Designing a minibinder against a Streptomyces PfkB family carbohydrate kinase

Target sequence: MVESGDPAGARGRLRGLFVGLCTLDVVQLVDRVPGANEKLTAREQVVAAGGPAANAAVTFAHLGGAATLLTAVGHHPLGVAVAADLDRQGVTVVDLAAGSAEPPAVSSVLVTAAGDD

Starting binder sequence: EFVAKVSGAGGFDWYFVWEDGDEEDLVEEAKAILEFLEELKQVLSPEQMKKLMETEPFQDFMKMIREVIKDGKLSEEDKKELEEILEKMEKIV

A model of the two together, with the target as the first chain:
């Protein structure tokens, strides 16, 4: 049985247009929540595109759909990072703000490692 | 054929999903897309609307409508309705 044939069918059957502004989500994995006046070094950092339309587009692409997201990228480095992340996840990005220098909104989240045991 | 309209009243979080090549319910899908475009026109500039309409998925959808009008199995009433919708879509910018 030849099994190379399904990507074209999935790509050709479900399409989505998504429109919305993105956030740049910065998630930092720390050993614990820092106390007052305490500094911790994150063990890992994840930077990813966020926002409801972006999340929907990524999910749709993950499920095999052809996702196109229209959003504001511009030329600010953080906007470029958002677009790169979406592209890596299989979302086609269309920039509605090509001349803009404005950054996306940034969301910062600390995530603690669960106790190891 | 899946058509979803999510309220974007507080922001620009709209999306529209459909099955490529599905001729069933095409009139309803075209109406939904036209309504989607009409709503976006209220918040997007003409240049931004043009960029949306130039996207490959939208152009492919327009092409499918034209092909179904020409060679599809729709009633004459449905073909006329699709032609009216297509004309409105082409003039939206």

Every structure and every effect on binding described here was predicted by computation, not measured.

With the first variant, D13N/W14F/G21N, the modelled interface improved. The binder's loop residue Asn13 kept the aspartate's contact with target Pro52 and hydrogen bond to the Ala53 backbone, and also nestled against Ala53. In the binder's second strand, Phe14 paired backbone to backbone with target Val19, as tryptophan had, while the new loop residue Asn21 grazed target Arg11. No replacement could be credited individually, and all three passed into the new parent.

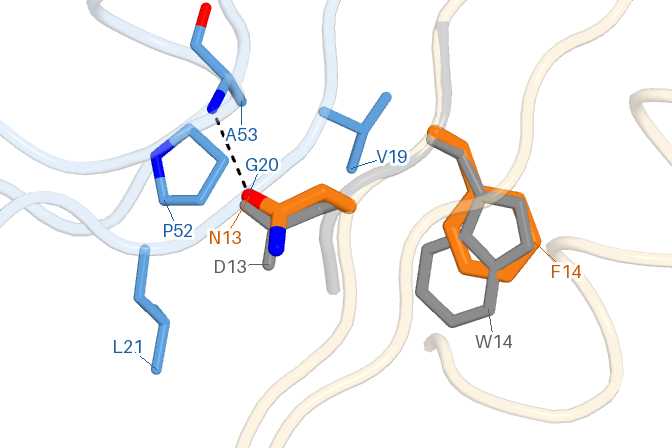
D13N and W14F near target Val19, Pro52 and Ala53, with old side chains in gray, new ones in orange and target residues in blue. Dashes in these pictures mark polar contacts in a single prediction; the text counts only contacts that most of the models share.

F12S/N21G/L44W ranked far worse. In the parent, these binder loop positions made only light contacts: Phe12 with target Val19 and Gly20, Asn21 with Arg11, and Leu44 with Leu96. The variant could not be placed reliably on the target, a loss those contacts did little to explain. The parent was kept.

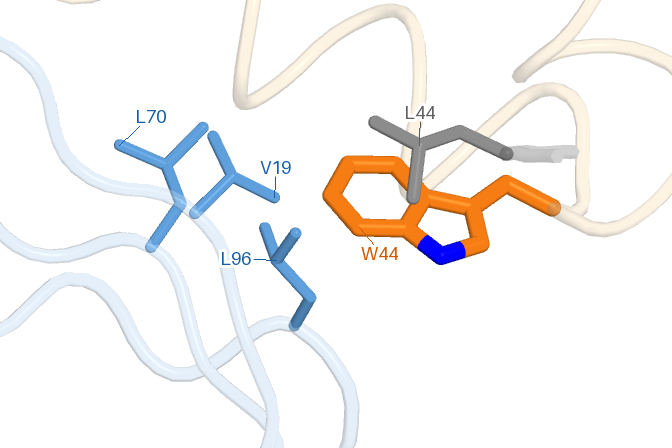
L44W with target Val19, Leu70 and Leu96.

Computed binding went down sharply for W18F/N21G, which also lacked a dependable bound model. The parent's Trp18, in the second strand, had paired with the backbone of target Arg15 and lain across Arg15, Gly16 and Leu17. A smaller ring might cover that stretch less well, although binder Asn21 was lost too.

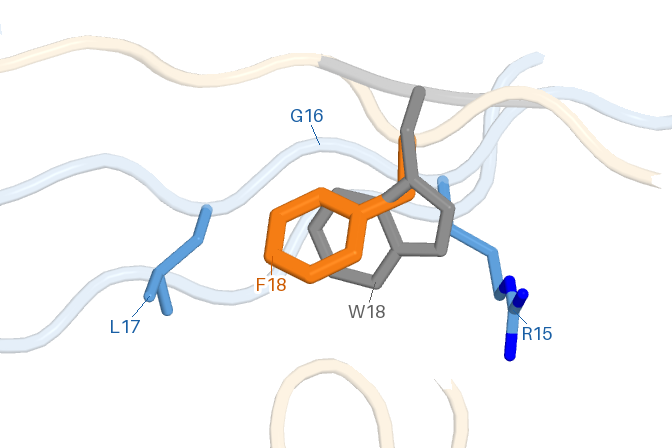
W18F with target Arg15, Gly16 and Leu17.

W18I/N21Q/K51R was predicted to impair binding severely. The binder shifted, and its Ile18 kept the backbone pairing with target Arg15 but none of the tryptophan's packing, suggesting that the broad ring mattered. Binder Gln21 found no lasting contact, while Arg51, in the second helix, preserved the lysine's hydrogen bond to the backbone of target Asp95.

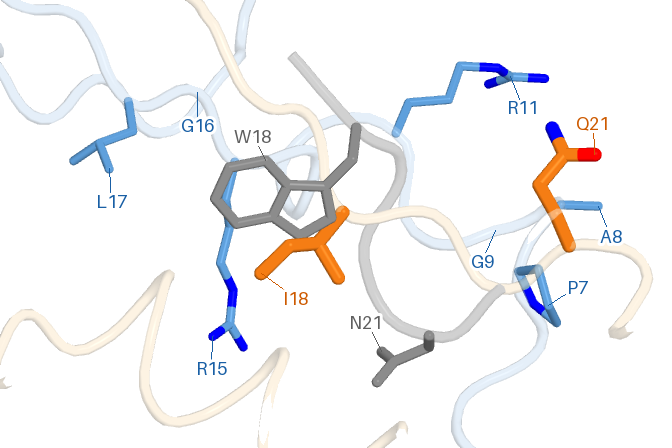
W18I and N21Q with target residues including Arg11, Arg15, Gly16 and Leu17.

The modelled interface deteriorated greatly with L44F/L52E, leaving the binder's position uncertain. Leu52, in the binder's second helix, had rested against target Leu70. Putting a charge against that hydrophobic side chain was probably costly, though the ring introduced at binder position 44 may have contributed.

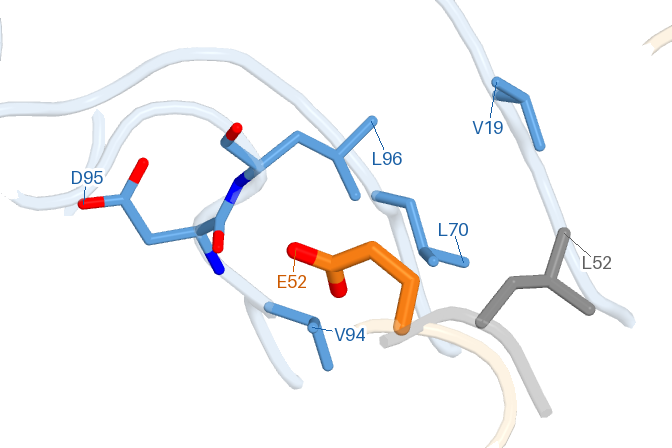
L52E, laid onto the parent's pose, near target Leu70, Val94 and Leu96.

G10I/F36T/T55W ranked much worse and gave no trustworthy complex. The binder's Gly10 had made no stable contact, its first-helix Phe36 had brushed target Leu17 and Val19, and its loop residue Thr55 had sat against Val94. Lost loop flexibility, a smaller hydrophobic surface and crowding by tryptophan were all possible causes.

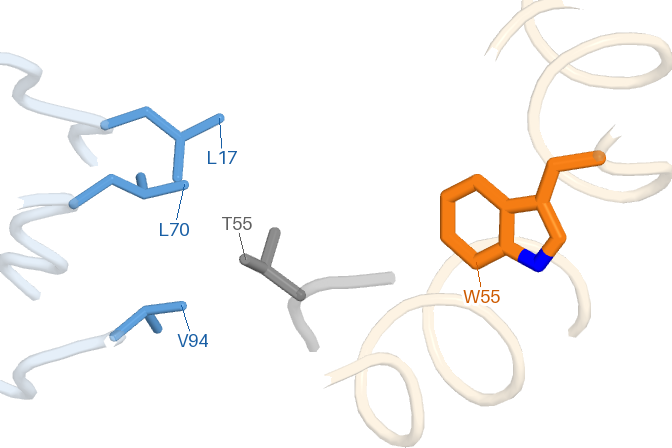
T55W, laid onto the parent's pose, with target Leu17, Leu70 and Val94.

For F12K/D20N, predicted affinity decreased steeply. Asp20, in the binder's second strand, had formed salt bridges with target Arg13 and Arg15 and paired with the Arg13 backbone; neutral asparagine only leaned against Arg15. Binder Lys12 kept the phenylalanine's faint contacts. The binder also moved, bringing its Phe14 against target Val19 and taking its Pro57 off Leu17, so the result could not be assigned to charge alone.

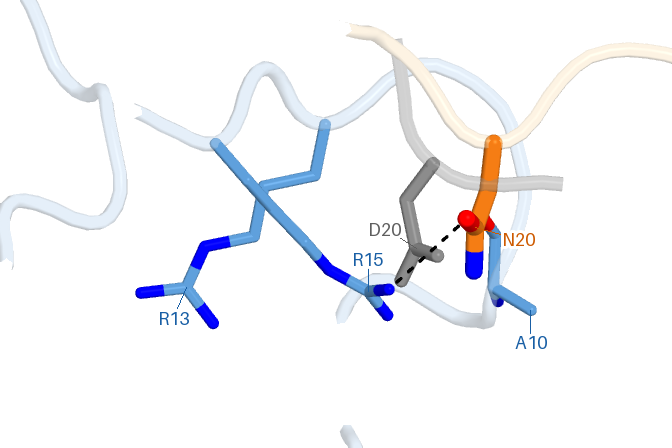
D20N with target Ala10, Arg13 and Arg15.

F14V/N21Y sent computed binding far down, and no reliable arrangement emerged. Binder Phe14 had held target Val19 through backbone hydrogen bonds, which valine could also make, so the contacts offered little explanation. The ring may have supported the binder's own fold, or tyrosine may have suited the loop at 21 poorly.

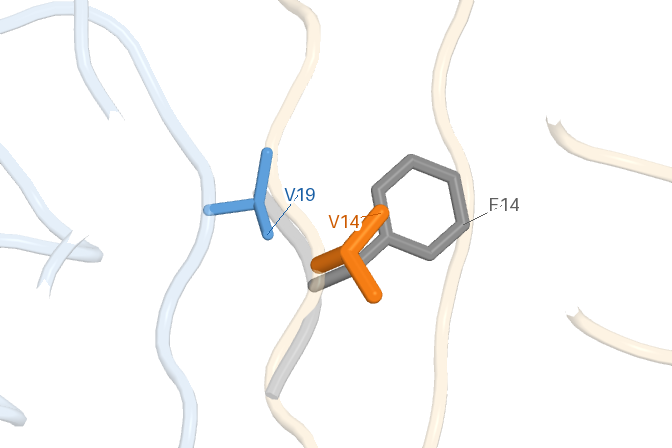
F14V with target Val19.

F14T/L44I likewise ranked far worse, without a convincing bound model. Threonine generally suits strands, yet this second small substitute for binder Phe14, opposite target Val19, fared no better. The branched isoleucine at binder position 44, near target Leu96, was another possible cause.

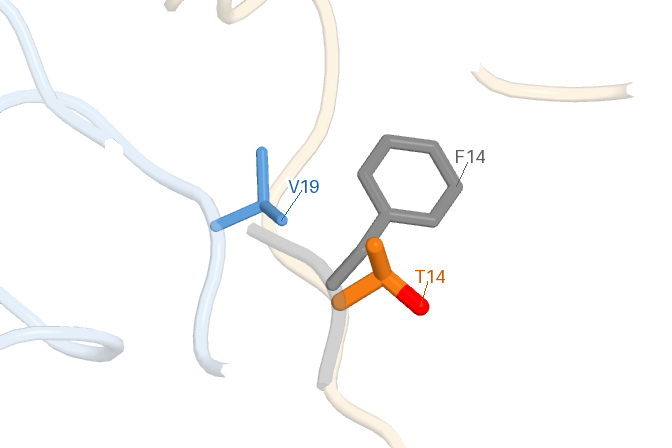
F14T with target Val19.

Predicted affinity increased with F16H/K51I. Binder His16 maintained the strand's backbone pairing with target Leu17. Ile51 gave up the lysine's hydrogen bond to target Asp95 and instead settled against Leu96, while binder Val17 gained contact with target Gly16. A hydrophobic partner plausibly suited Leu96, but the two replacements were not separated. This variant became the parent.

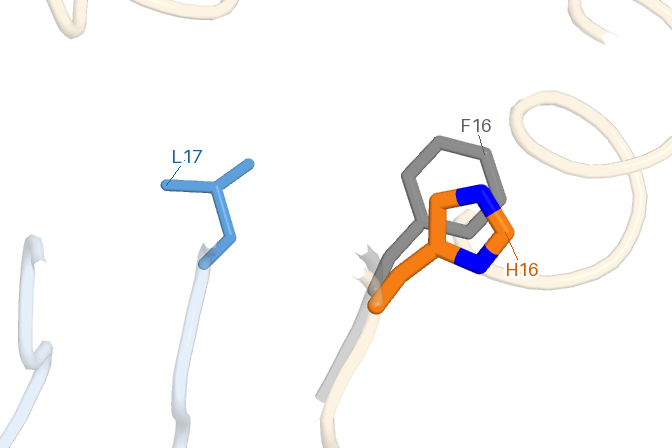
F16H with target Leu17.

A4E/D20M/L52A ranked worse than this new parent. Binder Met20 still lay against target Arg15 but lost the salt bridge and the pairing with Arg13. Ala52 scarcely reached target Leu70, and Glu4, in the first strand, lost a marginal contact with target Ser108. The binder's third helix also loosened, its Pro57 and Asp60 no longer resting on target Leu17 and Arg15.

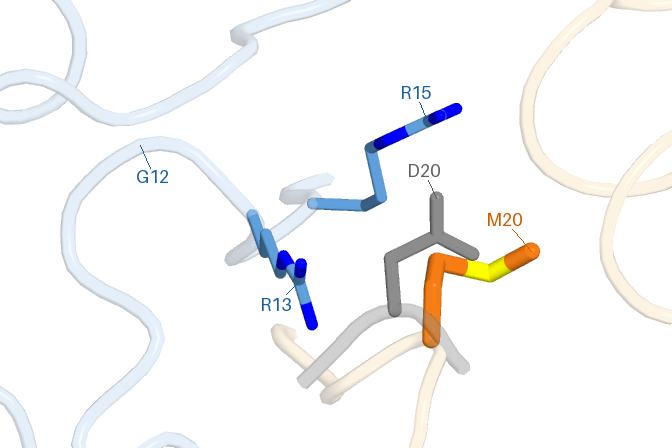
D20M with target Gly12, Arg13 and Arg15.

F36I/L44Q/L52K was predicted to impair binding greatly, and its placement was unresolved. The parent's Phe36, Leu44 and Leu52 had faced a hydrophobic patch formed by target Leu17, Val19, Leu70 and Leu96. Shrinking the first and making the others polar probably left that patch poorly covered.

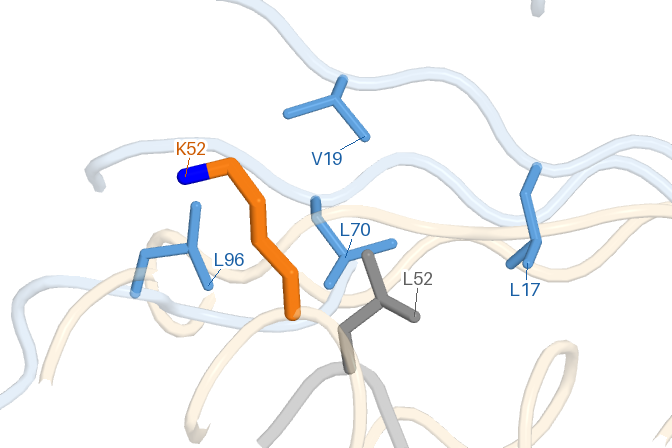
L52K, laid onto the parent's pose, with target Leu17, Val19, Leu70 and Leu96.

With F14E/D60N, the modelled interface deteriorated drastically and no credible complex remained. The binder lost its ring at 14, opposite target Val19, along with the charge through which its third-helix Asp60 had formed a salt bridge with target Arg15. Either could have been responsible.

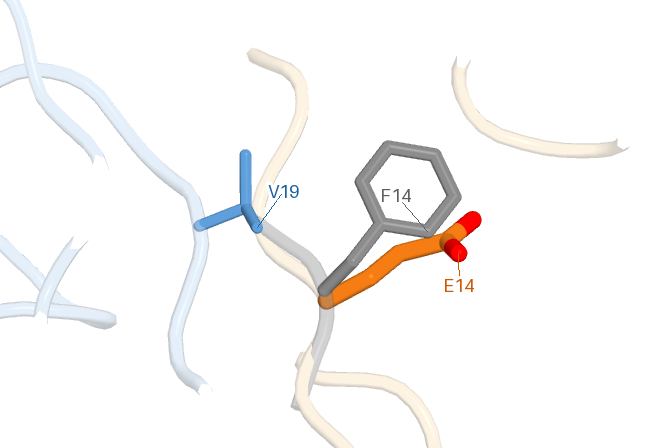
F14E with target Val19.

Computed binding fell a long way for F14M/T55M. Binder Met14 kept the pairing with target Val19, and Met55 reached target Thr68 as well as Val94, but the whole binder shifted. Its Phe2 met target Val19, Thr71 and Ala72, while its Tyr15, Val17 and Ile51 left Ala56, Gly16 and Leu96, respectively. The new contacts evidently did not compensate.

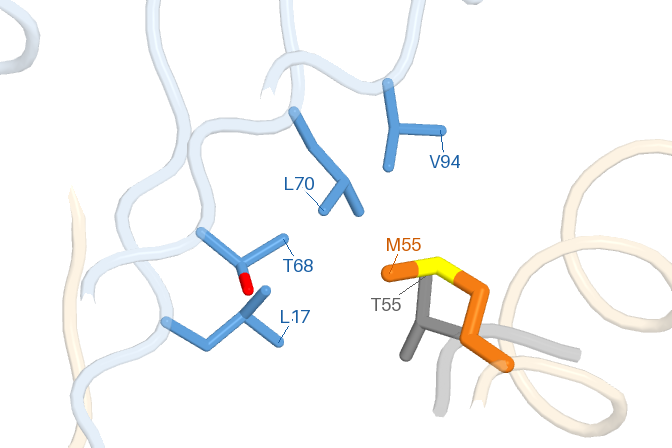
T55M with target Leu17, Thr68, Leu70 and Val94.

L40V was predicted to improve binding. Valine, in the binder's first helix, lay against target Val19 as leucine had, and farther away binder Asp20 gained backbone pairing with target Gly12. Because this replacement was made alone, the gain belonged to it; perhaps the shorter side chain let the paired strands seat more closely. It was carried into the next parent.

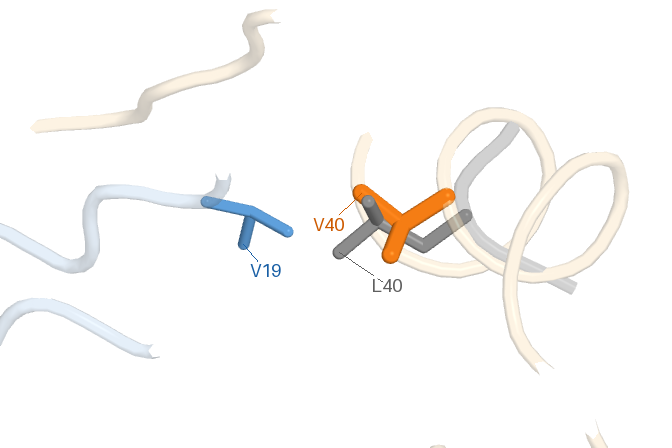
L40V with target Val19.

G8L/W18F/M64Y ranked worse. Binder positions 8 and 64 made no lasting target contact before or after. Phe18 kept its contacts with target Arg15 and Leu17 but missed Gly16, again suggesting that tryptophan fitted better. As the binder shifted, its Val17 exchanged target Gly16 for Leu14, its Thr55 reached Leu17, and its Glu19 and Asp20 let go of Gly12.

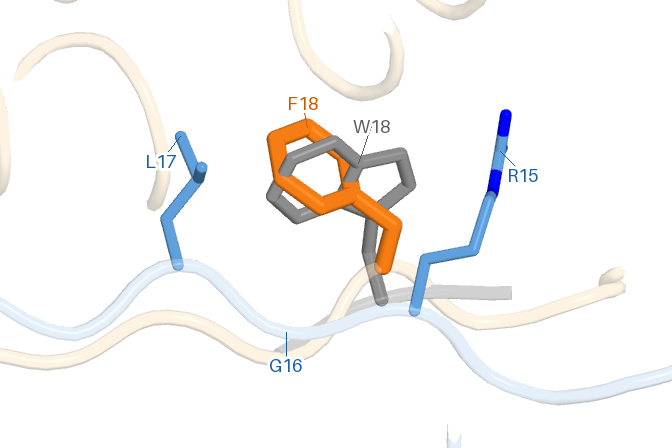
W18F with target Arg15, Gly16 and Leu17.

Predicted affinity was essentially unchanged by E19D/D20P. Binder Asp19 kept the contact with target Leu14 but no longer reached Gly12. Pro20 lost the backbone pairing and the salt bridge, yet fitted against target Arg13, Leu14 and Arg15. That packing may have compensated, so an acid at 20 did not appear essential. The parent was retained.

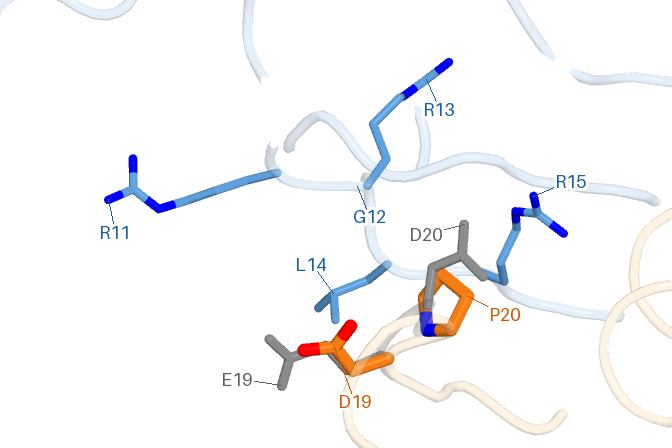
D20P and E19D with target Arg11, Gly12, Arg13, Leu14 and Arg15.

The best design overall therefore carried D13N/W14F/F16H/G21N/L40V/K51I. It ranked far better than the starting binder, and its interface was predicted with confidence.

Final binder sequence: EFVAKVSGAGGFNFYHVWEDNDEEDLVEEAKAILEFLEEVKQVLSPEQMKILMETEPFQDFMKMIREVIKDGKLSEEDKKELEEILEKMEKIV

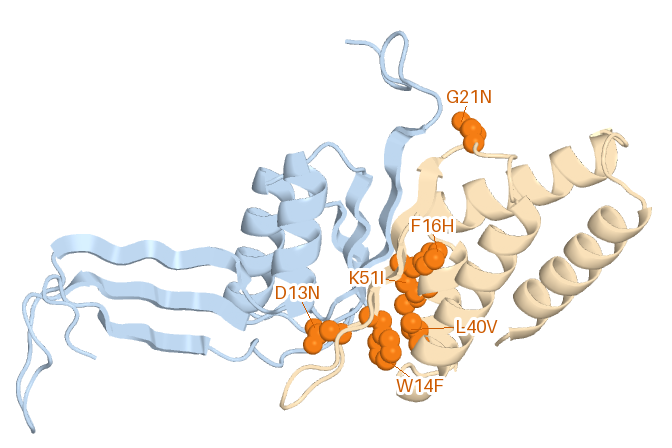
The final complex, with the target in pale blue, the binder in pale orange and side chains that differ from the start as orange spheres.

For this target, the predictions favored a binder strand whose positions 14, 16, 18 and 20 paired with the target backbone from Val19 to Gly12. They favored an aromatic residue at binder position 14 and tryptophan at 18, spanning target Arg15 to Leu17, while histidine was accommodated at 16. Between these, binder Tyr15 and Val17 met target Phe18 and Phe60, and the adjoining Asn13 met Pro52 and Ala53. Target Arg15 was partnered by binder Asp20 and Asp60, although proline served about as well at 20 when accompanied by Asp19.

Beside the strand, the predictions favored hydrophobic side chains of fitting size: binder Phe36 against target Leu17, Val40 and Leu44 against Val19, Ile51 against Leu96 and Leu52 against Leu70, with the small Thr55 at Val94. They disfavored variants with a non-aromatic residue at 14, a smaller one at 18, a charged or very small one at 52, a larger one at 55, or any of the substitutes tried at 36 and 44. Only the preference for valine over leucine at 40 was isolated; the others were inferred from replacements made in combination.